# Tuning a helical minibinder against HxsD

A lysine stood out at one end of the binding site on HxsD, a His-Xaa-Ser system protein from Legionella. It sat at the close of a greasy helical stretch, its positive charge paired with acidic side chains of the 69-residue starting minibinder.

Target sequence: MSEEKKQDLRDWIEIINTSTYSLNAIKKVCYKFSSAFSVKLEKTDKEHVKVIFKFNEPITEAQLDLLKQRFHQELLDQDLREIVFKETEGVRNLILAHAFSKTTLIEPESSHD

Starting binder sequence: MSDRRRGRRGSRRSRRAARKLAIAREILLKVILIAYPLFERGIITREDFEELVEIVERVIKAFQEELED

Structure prediction before any mutation:
């Protein structure tokens, strides 16, 4: 049994350009993974964030590859969520305004005044 | 070569559209959760709340139609 893979199994560092993914998206994805991993964020410069995964126990290269795949899949998904959230903002506000308009219509005639 | 046609037969495009719709549905249904306390407290009627749900569902359907084209 070889011990040569320990160092690859103890941490993983990913540098992400914030012009590709928003800082909000990066933070949310890191939060999801923090339930299972030690995850830290470090701003390296104006346009880059370093994501640092640390593992309590060594993991295999296959496990690391799966983690990388899932992390990047989550980044893509969160980016899409932000696009949809922006696209639905107007209609969400209209729906809420409609709902709230039904809450106070009786009070003008029977108000506390 | 044949594998390229499988990719273009819309499994990838269909998955992205389905994912986008699922996200839109999730976001829009949360609007109902924001409004639910009004119904629960009796501030709006059940009929008003059911109308809100129907509006949300119609908006979701409209998004589905746009995403599929």
């Amino acid at each position: 049994m070889s011990e040569e893979k320990k160092q690859d199994l103890r941490d993983w560092i990913e540098i992400i350009n914030t012009s590709t993914y928003s800082l909000n998206a990066i933070k949310k994805v890191c939060y999801k993974f923090s339930s299972a991993f030690s995850v830290k964020l470090e701003k390296t410069d104006k346009e880059h964030v370093k994501v640092i995964f640390k593992f309590n126990e060594p993991i295999t290269e296959a496990q690391l590859d799966l983690l990388k795949q899932r992390f990047h899949q989550e980044l893509l998904d969160q980016d899409l969520r932000e696009i949809v959230f922006k696209e639905t903002e107007g209609v969400r506000n209209l729906i809420l305004a409609h709902a709230f308009s039904k809450t106070t219509l009786i009070e003008p005639e029977s108000s506390h005044d | 070569m044949s594998d390229r046609r499988r990719g273009r037969r819309g499994s990838r495009r269909s998955r992205r559209a389905a994912r986008k719709l699922a996200i839109a549905r999730e976001i829009l249904l949360k609007v109902i959760l924001i409004a639910y306390p009004l119904f629960e407290r009796g501030i709006i009627t059940r009929e008003d709340f059911e109308e809100l749900v129907e509006i949300v569902e119609r908006v979701i359907k409209a998004f589905q139609e746009e995403l599929e084209d």

The binder's first helix ran along the target from Leu80 to Phe100. A loop turned beside target Thr103, and the second helix came back past that lysine, Lys102, toward Thr88. All structures and binding effects described here were computed, and none was measured. Each round edited the current lead, the best design up to that point, and edit names always refer to the binder.

Round 1. With E26L/I55V applied, predicted binding fell far below that of the starting design. Binder Glu26 had formed a salt bridge with target Arg81, while Ile55, on the second helix, had rested against target Ile95. Leucine cannot pair with a charge and valine has less reach, so either replacement could have hurt. The variant had no reliable bound position.

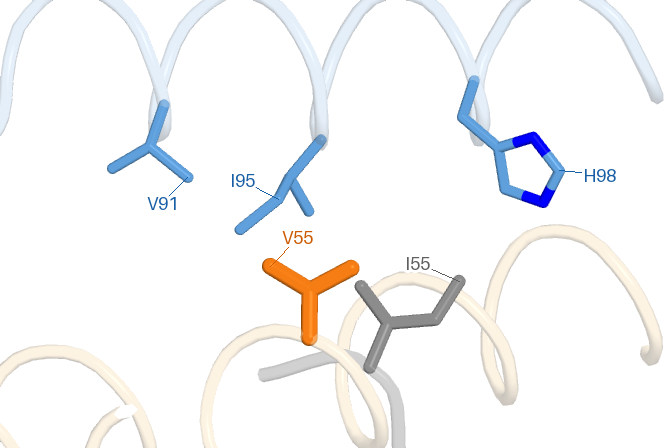
I55V overlaid on the earlier pose, with the old side chain gray, the new one orange, and target Val91, Ile95 and His98 blue. Each close-up shows one of several predicted models, with close polar atoms joined by dashes; a bond that most other predictions lack is treated as absent in the text.

Round 2. Here's what R16E/I27V did to this binder: it sharply lowered predicted affinity. On the first helix, Arg16 had leaned on target Leu80, and Ile27 on target Val84 and Phe85. The pair reversed a charge and trimmed a hydrophobic side chain, but no convincing complex emerged to show which mattered.

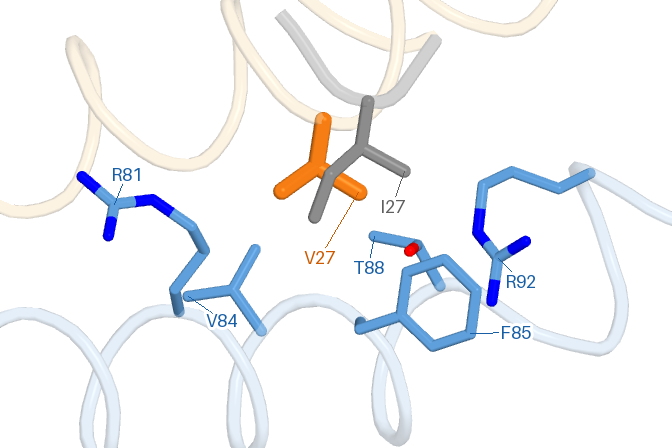
I27V beside target Arg81, Val84 and Phe85.

Round 3. Against the target, the L28Y/L52M form was predicted to perform worse than the current lead. Binder Leu28 had only grazed target Thr88, Val91 and Arg92, whereas tyrosine pressed against them and Ile95. Position 52 traded target Ile95 for Ala99, and binder Phe63 lost its hold on target Thr88. The added bulk may have gained local contact at the expense of the overall fit.

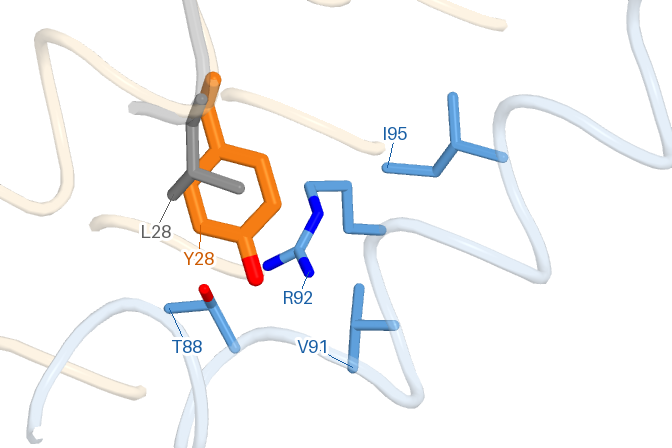
L28Y with target Thr88, Val91, Arg92 and Ile95.

Round 4. With I27M/F63T applied, modelled binding was greatly reduced. Met27 kept the contacts with target Val84 and Phe85 and also reached Arg81. On the second helix, however, Thr63 made no lasting contact where phenylalanine had covered target Thr88, and binder Val59 came away from target Val91. The salt bridge from binder Asp48 to target Lys102 went too. Losing the ring plausibly loosened that helix, though the methionine may have contributed.

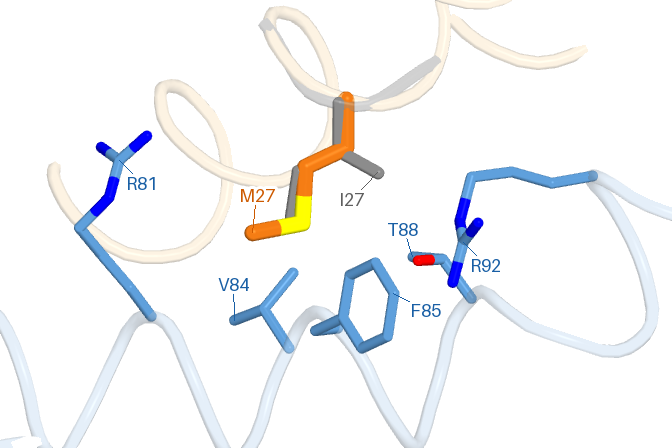
I27M near target Arg81, Val84 and Phe85.

Round 5. What R16E/E51N did was lower the expected affinity steeply. Binder Arg16 had touched target Leu80, and Glu51 had paired with target Lys102, a salt bridge that neutral asparagine cannot make. The variant could not be placed with confidence. R16E had now appeared in two poor variants, but never alone, so its share remained uncertain.

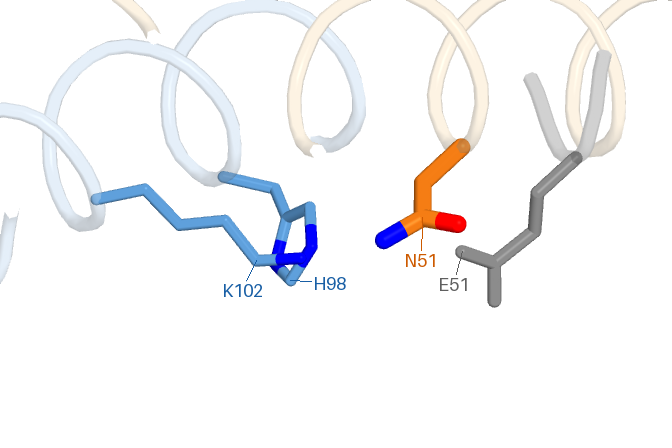
E51N beside target His98 and Lys102.

Round 6. The E51Y/V56H form performed far worse than the current lead in the predictions. It removed the charge that binder Glu51 had offered target Lys102, and put a polar ring where Val56 had met target Ile95. Both replacements looked like poor chemical matches for their partners, although there was no dependable pose to check this against.

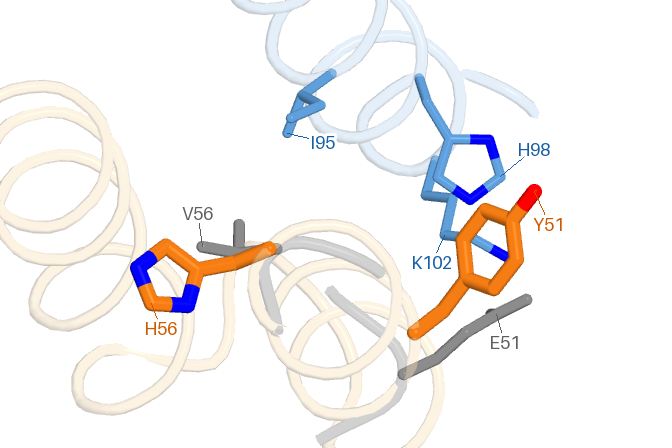
E51Y/V56H overlaid on the earlier pose, with target Ile95, His98 and Lys102.

Round 7. With R16V/D48W applied, computed binding was reduced. Val16 only brushed target Leu80, where arginine had packed. Trp48 settled on target His98, giving up the aspartate's packing and salt bridge with Lys102, and binder Glu51 lost its bridge to that lysine as well. A new aromatic contact apparently could not repay these losses.

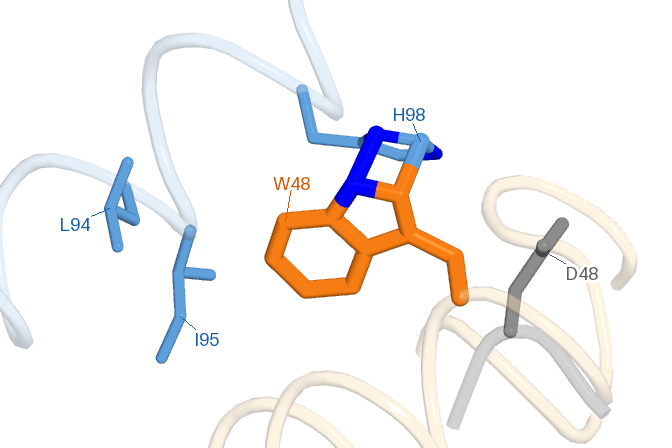
D48W with target Leu94, Ile95 and His98, the old binder overlaid on the new pose.

Round 8. Here's what E26Y/L52Q did: it cut predicted affinity severely. Binder Glu26 had been paired with target Arg81, and Leu52 had lain against target Ile95. Tyrosine removed the negative charge, while glutamine brought a polar amide to a greasy spot. Either might explain why no clear binding arrangement was found.

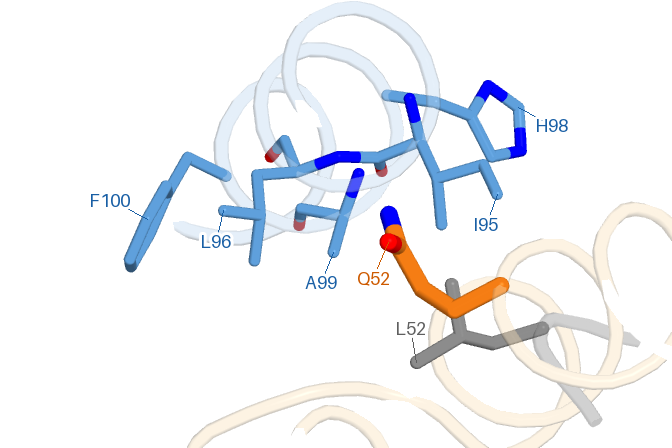
L52Q overlaid on the earlier pose, near target Ile95, Leu96 and Ala99.

Round 9. Against the target, the K20M/I23G form was predicted to fare far worse than the current lead. Binder Lys20 had lain across target Leu80 and Val84 and bridged to Glu87, while Ile23 had nestled among Leu80, Arg81 and Val84. Methionine dropped the charge. Glycine removed a whole side chain and tends to destabilize helices, making it a likely suspect, but the variant's placement was too uncertain to interpret.

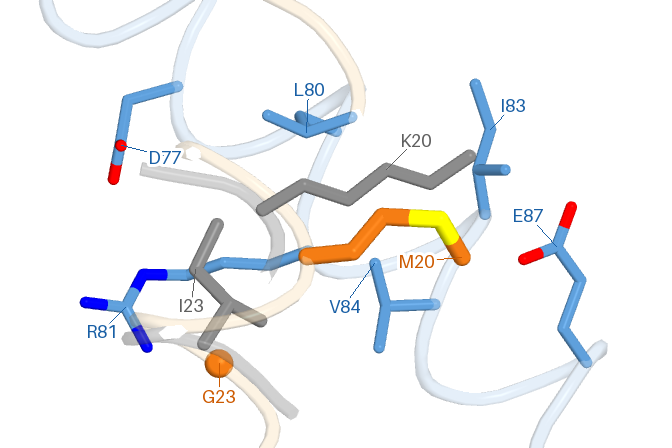
K20M/I23G overlaid on the earlier pose, with target Leu80, Arg81, Val84 and Glu87.

Round 10. With R19E/A24N applied, expected binding dropped a long way. Binder Arg19 had rested on target Leu80, and Ala24 had just skimmed Val84. No trustworthy pose remained. Glutamate may have been repelled by nearby target Asp77, or asparagine may have crowded a space suited to alanine.

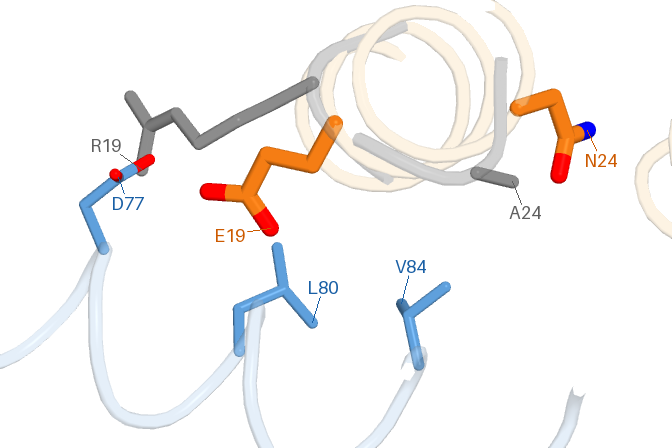
R19E/A24N overlaid on the earlier pose, with target Asp77, Leu80 and Val84.

Round 11. The effect of I23E/F63Y on this binder was a large loss of predicted affinity. Ile23 had fitted against target Leu80, Arg81 and Val84, and Phe63 against target Thr88. Burying a carboxylate among hydrocarbon side chains is costly, so I23E seemed a harsher change than adding a hydroxyl to a ring. The variant gave no reliable complex to confirm that reading.

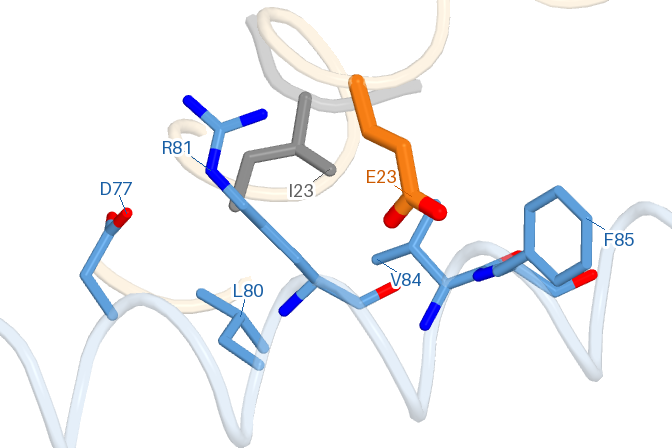
I23E overlaid on the earlier pose, among target Leu80, Arg81 and Val84.

Round 12. The E26D/I44L form performed on a par with the current lead in the predictions. Asp26, though shorter than glutamate, kept the salt bridge to target Arg81, and Leu44 in the binder's loop touched target Thr103 as isoleucine had. Preserving the chemistry seemed to preserve the interface. With no clear gain, neither replacement was kept.

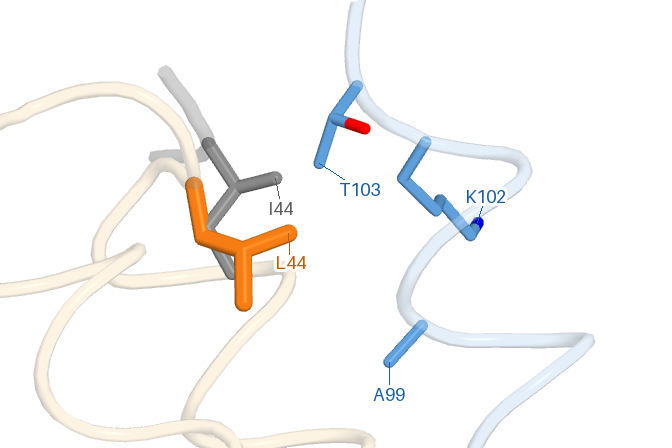
I44L beside target Ala99, Lys102 and Thr103.

Round 13. With K20H/E26I applied, modelled binding was much weaker. Binder Lys20 and Glu26 had formed salt bridges with target Glu87 and Arg81, respectively, which a mostly neutral histidine and an isoleucine were unlikely to replace. The binder found no well-defined position. Every variant lacking an acid at 26 had done badly, though each had carried a second replacement.

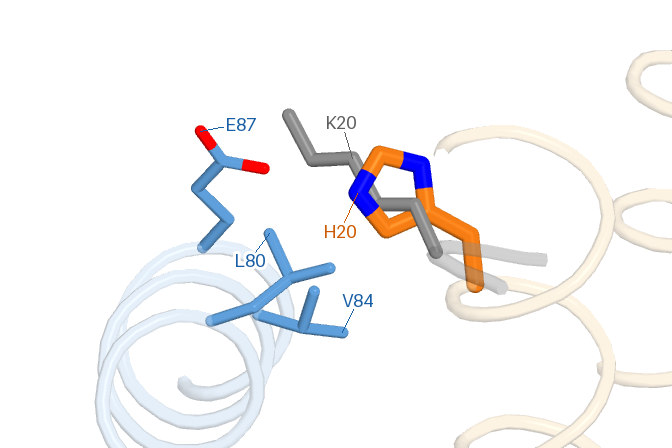
K20H overlaid on the earlier pose, with target Leu80, Val84 and Glu87.

Round 14. Here's what V31Y/I44N did to this binder: it drastically lowered computed affinity. Val31 had sat against target Arg92, Ile95 and Leu96, and Ile44 against target Thr103. Tyrosine may have been too large for the first spot, or asparagine too polar for the second. No credible pose resulted, and the starting design remained the current lead.

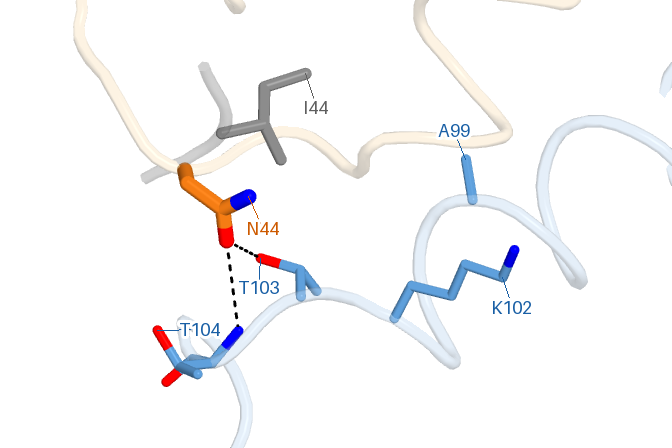
I44N near target Ala99, Lys102, Thr103 and Thr104.

Round 15. Against the target, the I27F/V31L form was predicted to perform better than the current lead. Phe27 retained target Val84 and Phe85 and added packing against Arg81, while Leu31 met target Arg92, Ile95 and Leu96 just as valine had. Both side chains grew and stayed hydrophobic, probably filling the middle of the interface more snugly. The credit could not be divided, and both were carried forward in the new lead.

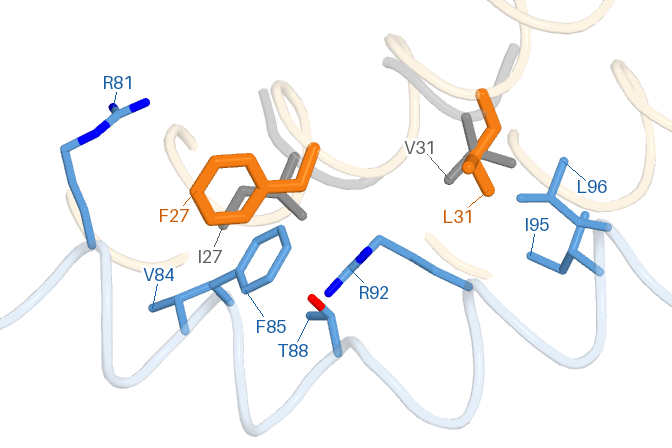
I27F/V31L with target Arg81, Val84, Phe85, Arg92, Ile95 and Leu96.

Round 16. With K20A/T45I applied, predicted binding was maintained. Ala20 still touched target Leu80 but lost Val84 and the salt bridge to Glu87, while loop position 45 had no stable target contact before or after. Elsewhere, binder Leu52, Ile55 and Val59 picked up target Ala99, His98 and Ile95, respectively. The Lys20 bridge thus appeared dispensable in this design, perhaps offset by that packing. The current lead stayed unchanged.

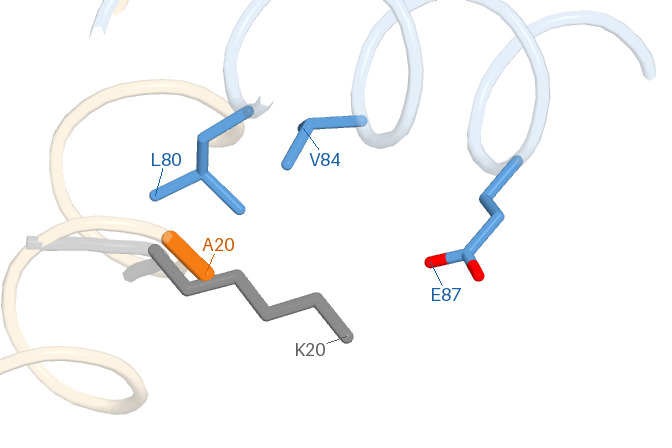
K20A beside target Leu80, Val84 and Glu87.

Round 17. What R19A/I23Q did was lower the expected affinity heavily. In the current lead, Arg19 lay on target Leu80 and bridged to Asp77, despite sitting near the like charge of Arg81. Alanine gave that up, and glutamine made position 23 polar where isoleucine had met target Leu80, Arg81 and Val84. The pose became uncertain. All three replacements of Ile23 had accompanied large losses, suggesting a need for hydrophobic bulk there.

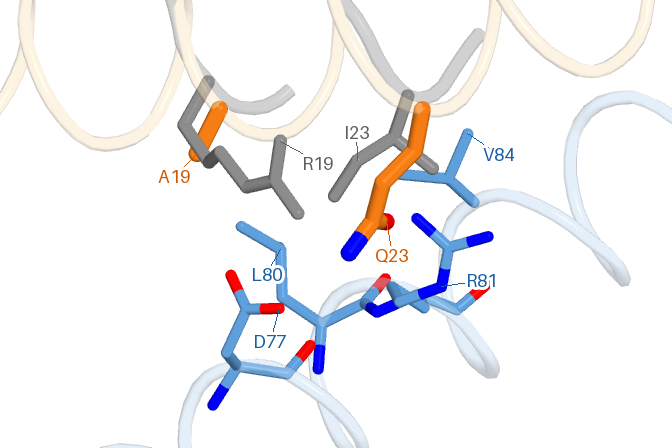
R19A/I23Q overlaid on the earlier pose, with target Asp77, Leu80, Arg81 and Val84.

Round 18. The R16Y/I43V form was modelled as about level with the current lead. Tyr16 rested on target Leu80 as arginine had, hinting that this contact needed no positive charge. In the loop, Ile43 had only grazed target Thr104, whereas Val43 sat against Thr103, and binder Glu51 gained contact with target His98. These additions brought no clear benefit, and the pair was not kept.

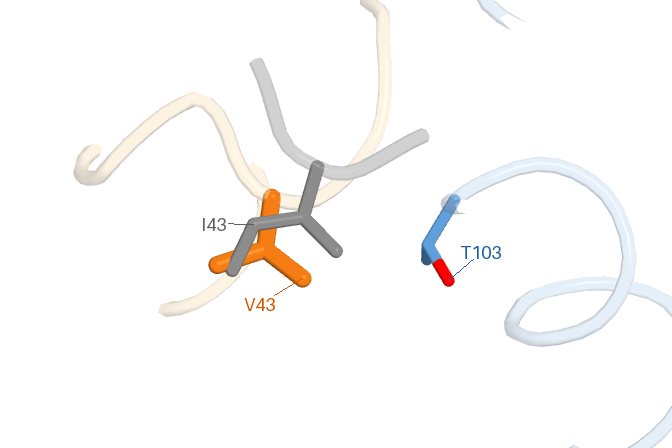
I43V next to target Thr103.

Round 19. With I44L/F63Y applied, predicted binding was enhanced. In the loop, Ile44 had been touching target Phe100, and Leu44 lay against Lys102 and Thr103 instead. Tyr63 kept the ring's contact with target Thr88 and added a hydrogen bond to Glu87. That bond was an appealing explanation, since I44L had been part of a neutral pair in round 12, but neither replacement was tested alone. The result also pointed to I23E as the likelier problem in round 11. Both I44L and F63Y were kept.

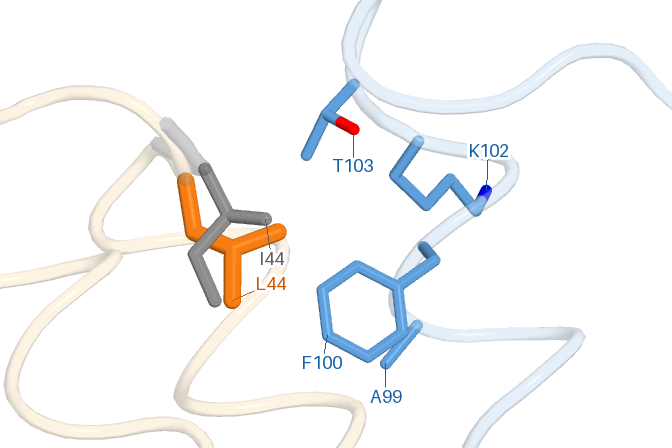
I44L with target Ala99, Phe100, Lys102 and Thr103.

The best design overall was I27F/V31L/I44L/F63Y, which had a confidently modelled interface and was predicted to bind far better than the start.

Final binder sequence: MSDRRRGRRGSRRSRRAARKLAIAREFLLKLILIAYPLFERGILTREDFEELVEIVERVIKAYQEELED

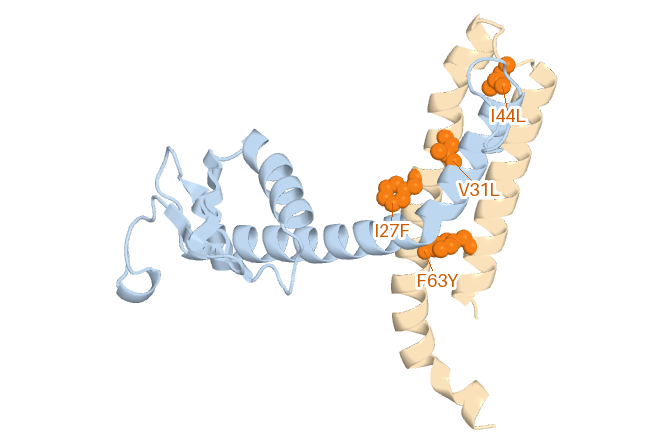
The whole final complex, with the target pale blue, the binder pale orange, and the side chains changed by I27F/V31L/I44L/F63Y as orange spheres.

So what did HxsD want from a binder? Because replacements always came in pairs, the lessons for single positions are inferences. The predictions favored a hydrophobic ridge along the binder's first helix: isoleucine at 23 against target Leu80 and Val84, phenylalanine at 27 against Arg81, Val84 and Phe85, and leucine at 31 against Arg92, Ile95 and Leu96. On the second helix, aliphatic side chains at 55, 56 and 59 covered the target's Val91 and Ile95 patch, and tyrosine at 63 supplied a ring for Thr88 and a hydroxyl for Glu87. Binder Leu38, Ile43 and Leu44 extended the greasy surface toward target Phe100 and Thr103.

Around that core, the predictions favored matching charges: an acid of either length at binder position 26 for target Arg81, acids at 48 and 51 near target Lys102, and arginine at 19 for target Asp77. Binder positions 16, 20, 43 and 45 each tolerated at least one replacement. The changes to avoid were those that accompanied predicted losses: removing those matching charges, putting glycine or a polar residue at 23, adding polarity at 44, 52 or 56, shrinking 27 or 63, and placing a bulky tyrosine at 28 or 31.